Substitutions in a nanobody against a Ptychodera flava lectin

A phenylalanine on a helix, joined by other aromatic side chains from strands and loops, marked the site on the target, an LmsL-like C-type lectin from Ptychodera flava. The binder was a nanobody, numbered here sequentially along its chain rather than by an antibody scheme. All structures, and all verdicts on whether binding rose, fell or held, were computed rather than measured.

Target sequence: MLYRVLSLLFIVWEVSAVYYEAEDKYSSSVCPQYWYPYKDSCYRFFDYEVNWSLAESECRLYGFNSHLVSIHSVDENDFVFAFQGGFNNMWIGLNDAAETGTYRWSDGSPFDFYTWQPDQPDHSCGLRCSSDCVEMAAWSSYSDRWNDEDCDQNRRFICKQPQTLA

Starting nanobody: QVQLQESGGGSVQAGGSLRLSCVASGSIFIILPMDWYRQAPGKQRELVAGINIFGGTKYGDFVKGRFTISRDNAKNTVYLQMDSLKPEDTAVYYCAAALLLSPEDLRHYWGHGTQVTVSS

This is the structural model for those sequences.
């Protein structure tokens, strides 16, 4: 195992197998440049704020199956939260824009896991907005848990896509 | 095997400075956030500072610009520079990190803590 990754650690295959993170150009054999592998998927954080629709559009520029992150387990939720460090409220791919109260992932994957903050979702953001989009909370008493939010708010975001079959 | 090891604690007079270090060692694929917490006797553990893999930082409200977190990815080390120390800063300081040991294995680690004592 190598890598320091290369100095990071490239593939620190055999020698000191160490590597690490936060490089301008991280890549692996199963994920594109700048995408980080976790289990069967690749993830990329975008450190600028846009509304939900633009965030989804930005993700989709990176491939047919690239979307705002979908989350299907406690472990995946923990990874997504830790990946950006819990510093920002983040758009995730969950929304009920097509039918209020019916939540769907933008990538079409099953809605088989959730971790709402207490009393969420509440569809409450005032008379001039719709809380159809979902964010993961920054570090707080309810960090890593979800709430619905006005889709026109600007948030940072994480994209997810499948790993390349080797 | 994998562990976080803290150093740099000790005693100092008010107004002084200390620099804490925390080294992550072992077979590690990716180090995600690295954070410092503290706990004074009879109080709850509280966030002092955090730094993510992209260099973004956060600080507890009580820090008020006196502390600076940084990380050296080549050494798997996070630093906490503590300046203008006050007696209220007396606590055990803990390093914490989220580590991918492999692409499938995310774990959370705490260091053993290092005592910081600030005397009047």

That phenylalanine, target Phe83, initially lay against Leu32 of the binder's CDR1 and Ile53 and Phe54 of its CDR2. CDR3 covered target Tyr38, Lys39, Asp78 and Phe79. The starting design served as the first running best.

1. L32F/K58S was predicted to bind far worse and was dropped. Binder Leu32 had nestled against target Phe79, Ala82 and Phe83, while Lys58 in CDR2 had hydrogen-bonded to the backbone of target Gly85. The variant could not be placed reliably. A ring may have crowded the helix, or serine may have been too short for the bond.

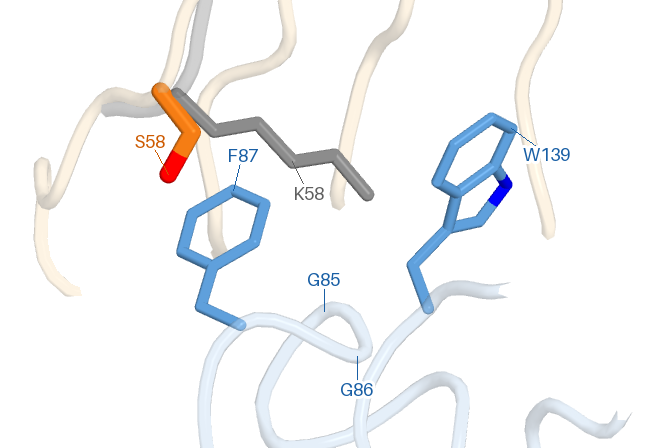
K58S overlaid on the earlier pose near target Gly85, Phe87 and Trp139, with the old side chain gray, the new one orange and target residues blue. Dashes in these pictures mark polar contacts in a single prediction; a bond that most other predictions lack is treated as absent in the text.

2. T57L/A98N gave a large predicted loss. Thr57 in CDR2 and Ala98 in CDR3 had only grazed target Phe87 and Ala82, respectively. Such marginal contacts did not explain why no dependable binding mode remained.

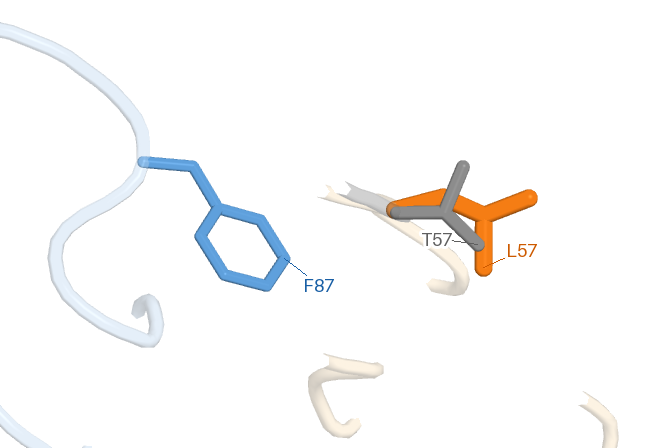
T57L overlaid on the earlier pose beside target Phe87.

3. I30R/H108R was expected to reduce affinity sharply. Ile30 in CDR1 had brushed target Tyr26 and Tyr36, and His108 in CDR3 had hydrogen-bonded to target Asp78. Both became long, positively charged side chains, but the complex was too uncertain to show where they went.

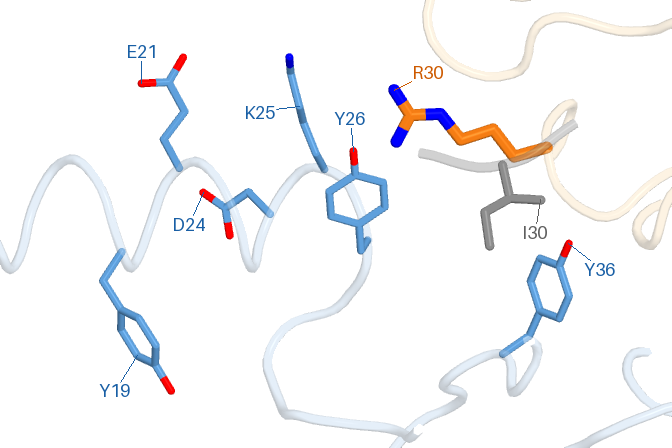
I30R with target Asp24, Lys25, Tyr26 and Tyr36.

4. I53E/L100F was expected to hurt greatly. Binder Ile53 had rested on target Tyr36 and Phe83, and Leu100 in CDR3 on target Tyr38 and Phe79. No convincing arrangement emerged, perhaps because burying a carboxylate among aromatic rings is costly, or because phenylalanine did not fit the leucine's space.

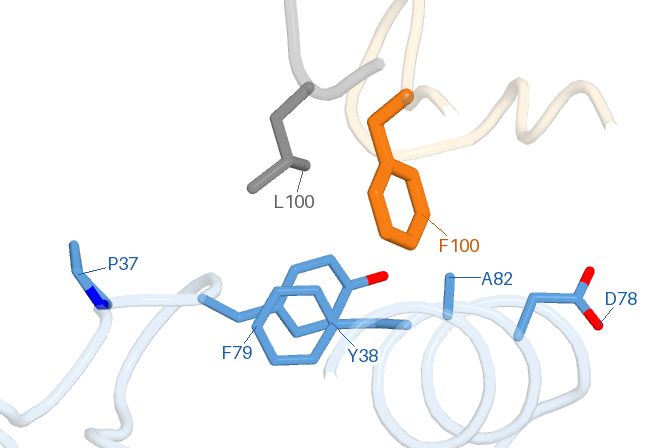
L100F with target Tyr38, Asp78 and Phe79.

5. With I31P/E104G, predicted binding was much worse. Ile31 in CDR1 had made no lasting contact, whereas Glu104 in CDR3 had leaned on target Lys39. Proline restricts a backbone and glycine loosens it, so altered loop shapes may explain why the binder's position became uncertain.

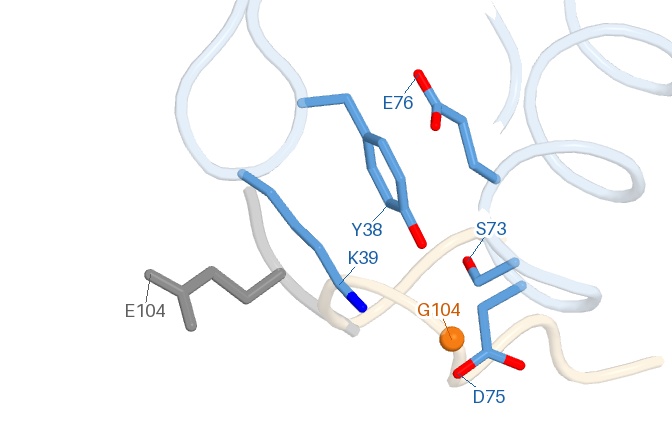
E104G overlaid on the earlier pose with target Tyr38 and Lys39.

6. I28K/I30L brought a steep predicted loss. In CDR1, Ile28 had no persistent partner and Ile30 only skimmed the target. The variant added a positive charge and had no trustworthy placement, which the old contacts did little to explain.

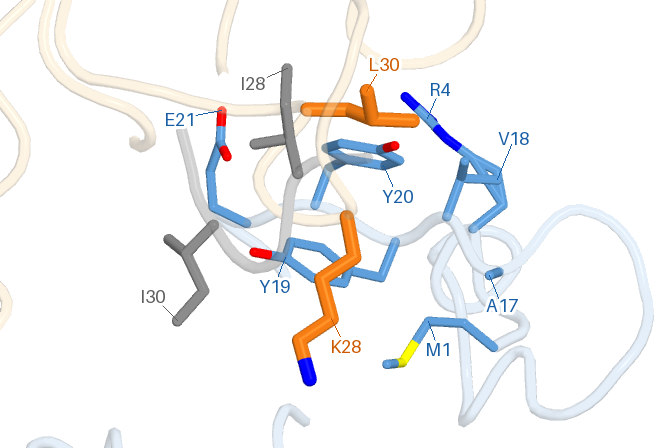
I28K/I30L overlaid on the earlier pose with target Tyr19, Tyr20 and Glu21.

7. I51L/F54V was predicted to bind far worse. In CDR2, Ile51 had scarcely reached target Phe87, but Phe54 had sat among target Tyr36, Phe45 and Phe83. The new interface was unresolved, though valine was plausibly too small to fill that aromatic cluster.

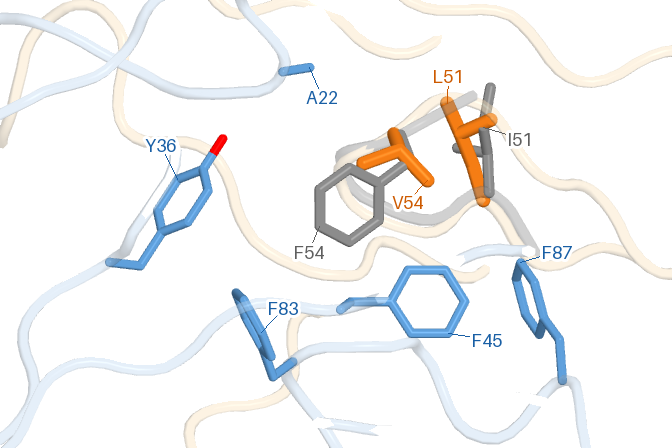
I51L/F54V overlaid on the earlier pose with target Tyr36, Phe45, Phe83 and Phe87.

8. L32V/K58L was expected to reduce affinity greatly, leaving the start as the running best. No reliable complex formed. Valine may have fallen short of the target helix that binder Leu32 had covered, and leucine lacked the amino group that binder Lys58 could offer the backbone of target Gly85.

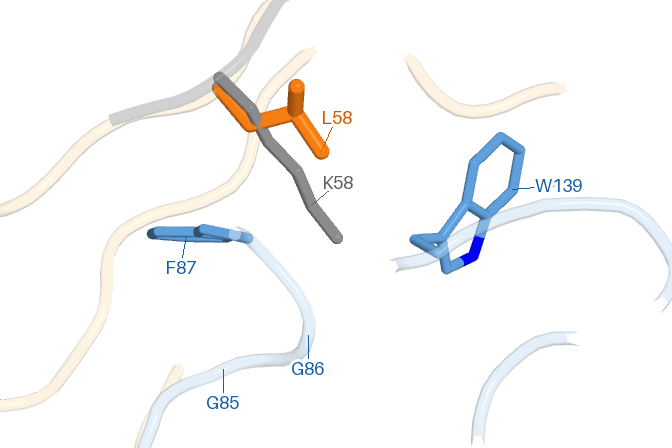
K58L overlaid on the earlier pose near target Gly85, Phe87 and Trp139.

9. I30L/L106F was predicted to bind better and became the running best. Binder Leu30 settled against target Tyr36, which isoleucine had only brushed. In CDR3, Phe106 kept leucine's contacts with target Asp78 and Phe79 and added Ala82, which binder Leu32 released as the pose shifted. Broader hydrophobic coverage probably helped, although variant 6 showed that I30L did not guarantee a gain.

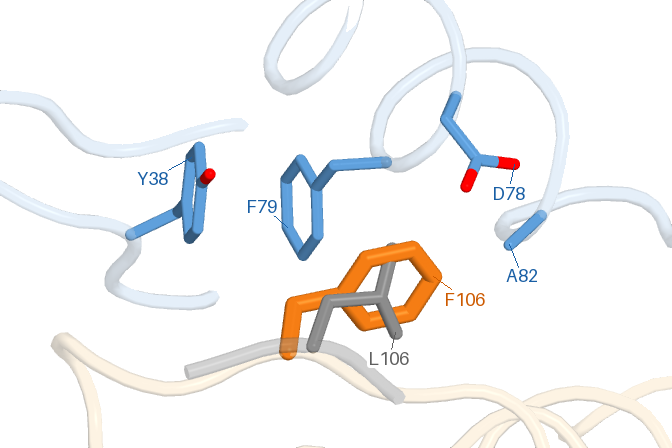
L106F with target Tyr38, Asp78, Phe79 and Ala82.

10. I51G/F54M produced a large predicted loss. Binder Gly51 lost touch with target Phe87, and binder Met54 merely grazed Phe45 in the target's aromatic cluster. The nanobody shifted, separating its framework Leu47 from target Trp139 and breaking its Asn52 hydrogen bond to the backbone of target Gln84. A flexible thioether seemed a poor replacement for a flat ring, though the glycine may also have loosened CDR2.

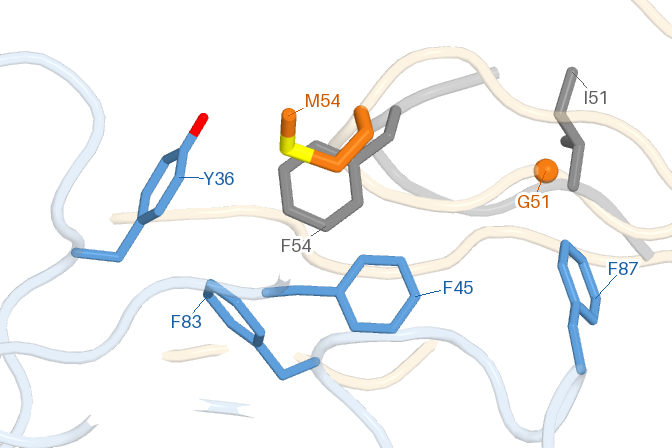
I51G/F54M with target Tyr36, Phe45, Phe83 and Phe87.

11. E104S/F106L was expected to hurt severely. It shortened the binder side chain lying on target Lys39 and removed the ring covering target Asp78, Phe79 and Ala82. Either substitution could have weakened the hold of CDR3, and no credible pose remained.

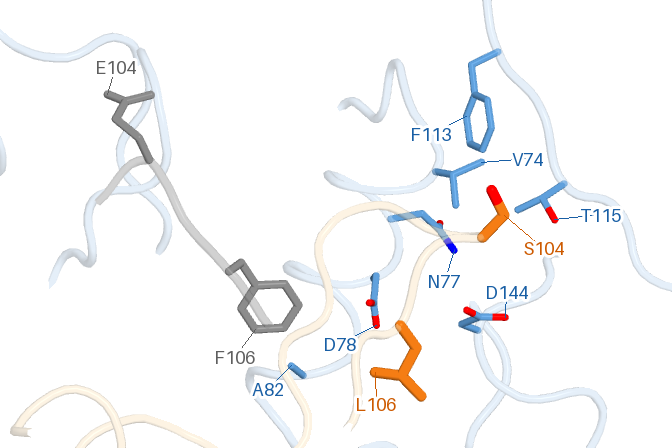
E104S/F106L overlaid on the earlier pose with target Asn77, Asp78 and Ala82.

12. F29Y/E104R was expected to enhance affinity, and both substitutions were carried forward. Tyr29 in CDR1 lay on target Pro37, as phenylalanine had. Binder Arg104 stayed against target Lys39 and added a salt bridge to target Asp40, while binder Lys58 lost its hydrogen bond. The new charge pair was the likeliest benefit, but it was not tested alone.

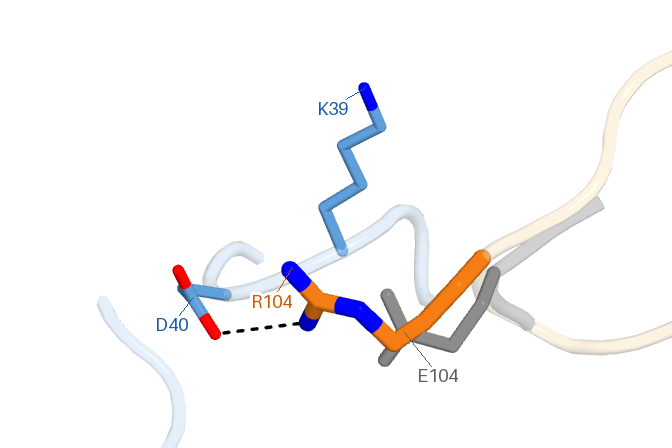
E104R with target Lys39 and Asp40.

13. D35W/F54W was predicted to bind worse and was set aside. Trp35 in CDR1 only skimmed target Gly85 and Phe87. Binder Trp54 retained target Phe45 and Phe83 but lost Tyr36, suggesting that the larger ring fitted less well. Elsewhere, binder Tyr37 reached target Trp139, and binder Asn52 no longer rested against target Gln84.

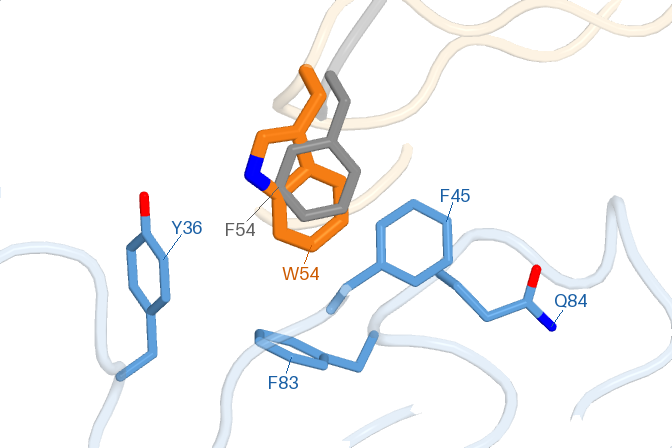
F54W with target Tyr36, Phe45, Phe83 and Gln84.

14. For N52D/F106L, the predicted loss was large. Binder Asn52 had hydrogen-bonded to the backbone of target Gln84, and binder Phe106 by now covered target Tyr38 as well as the helix. Aspartate lacks asparagine's donor group and leucine offers less surface than phenylalanine, so either might explain the absence of a dependable pose.

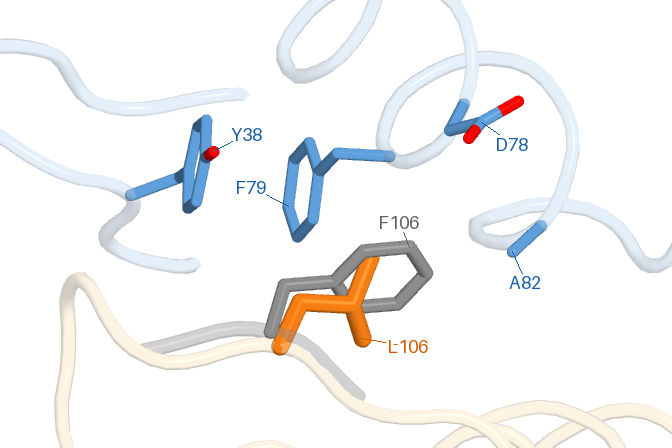
F106L overlaid on the earlier pose with target Tyr38, Asp78, Phe79 and Ala82.

15. I53L/H108R gave a predicted gain and became the running best. Binder Leu53 kept isoleucine's contact with target Tyr36. Binder His108 had by then drifted out of steady contact, and arginine lightly reached target Asp78 and Ala82. Binder Lys58 also regained its bond to target Gly85. Attraction to the aspartate may have contributed, but H108R had also appeared in the loss of variant 3, so any benefit seemed to depend on context.

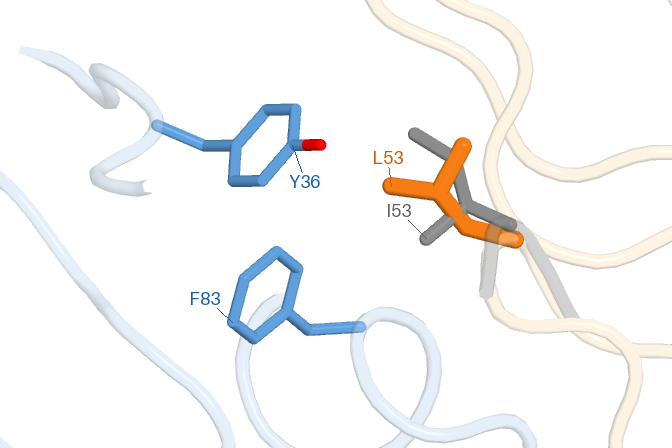
I53L with target Tyr36 and Phe83.

16. Y29R/Y59F was expected to reduce affinity substantially. Binder Arg29 left target Pro37 and only brushed target Asp24, Lys25 and Tyr26. Phe59 in CDR2 lost tyrosine's faint contact with target Trp139, and binder Leu100 came off target Phe79. Aromatic rings stack well on proline, so losing that pairing plausibly mattered.

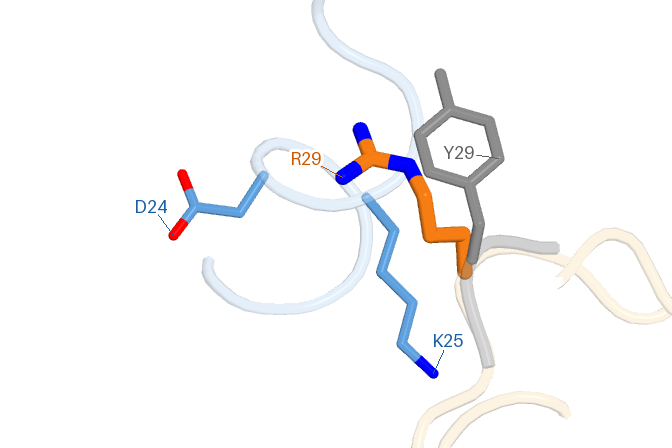
Y29R near target Asp24 and Lys25, with the old binder overlaid on the new pose.

17. L30W/F106T was predicted to bind much worse and was discarded. The binder's placement became uncertain. Tryptophan may have been too bulky where binder Leu30 had met target Tyr36, and small, polar threonine probably could not replace a ring spanning target Tyr38, Asp78, Phe79 and Ala82.

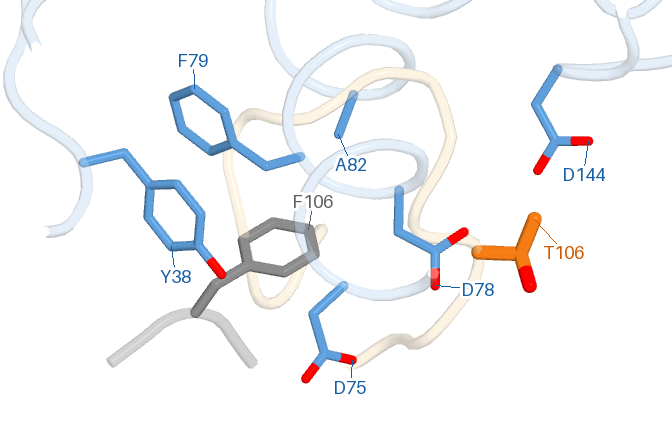
F106T overlaid on the earlier pose with target Tyr38, Asp78, Phe79 and Ala82.

The overall best was variant 15, carrying F29Y/I30L/I53L/E104R/L106F/H108R. Its interface was modelled with confidence, and it was predicted to bind far better than the start.

Final nanobody: QVQLQESGGGSVQAGGSLRLSCVASGSIYLILPMDWYRQAPGKQRELVAGINLFGGTKYGDFVKGRFTISRDNAKNTVYLQMDSLKPEDTAVYYCAAALLLSPRDFRRYWGHGTQVTVSS

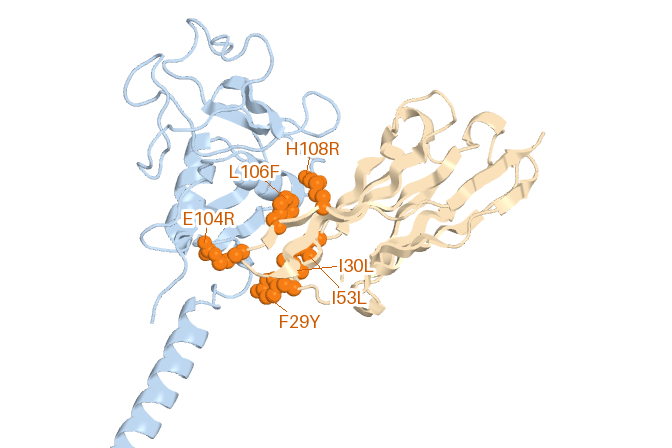
The final complex, with the target pale blue, the binder pale orange and side chains that differ from the start shown as orange spheres.

The predictions favored close hydrophobic coverage of this aromatic site, although paired substitutions left each individual preference an inference. Rings suited three binder positions: Phe54 among target Tyr36, Phe45 and Phe83, Phe106 across target Tyr38 and the helix, and tyrosine or phenylalanine at 29 on target Pro37. Binder leucines at 30, 32, 53 and 100 filled in around them, with Pro33 on target Ala82 and Gly85 and framework Leu47 on target Trp139.

The favored polar contacts were hydrogen bonds to the target backbone from binder Asn52, Lys58 and the main chain of Pro103, plus a salt bridge from binder Arg104 to target Asp40. The predictions argued against variants that shrank the binder's side chains at 54, 104 or 106, enlarged those at 30, 32, 54 or 100, put charge at 29, 30 or 53, or removed the hydrogen-bond donors at 52 or 58.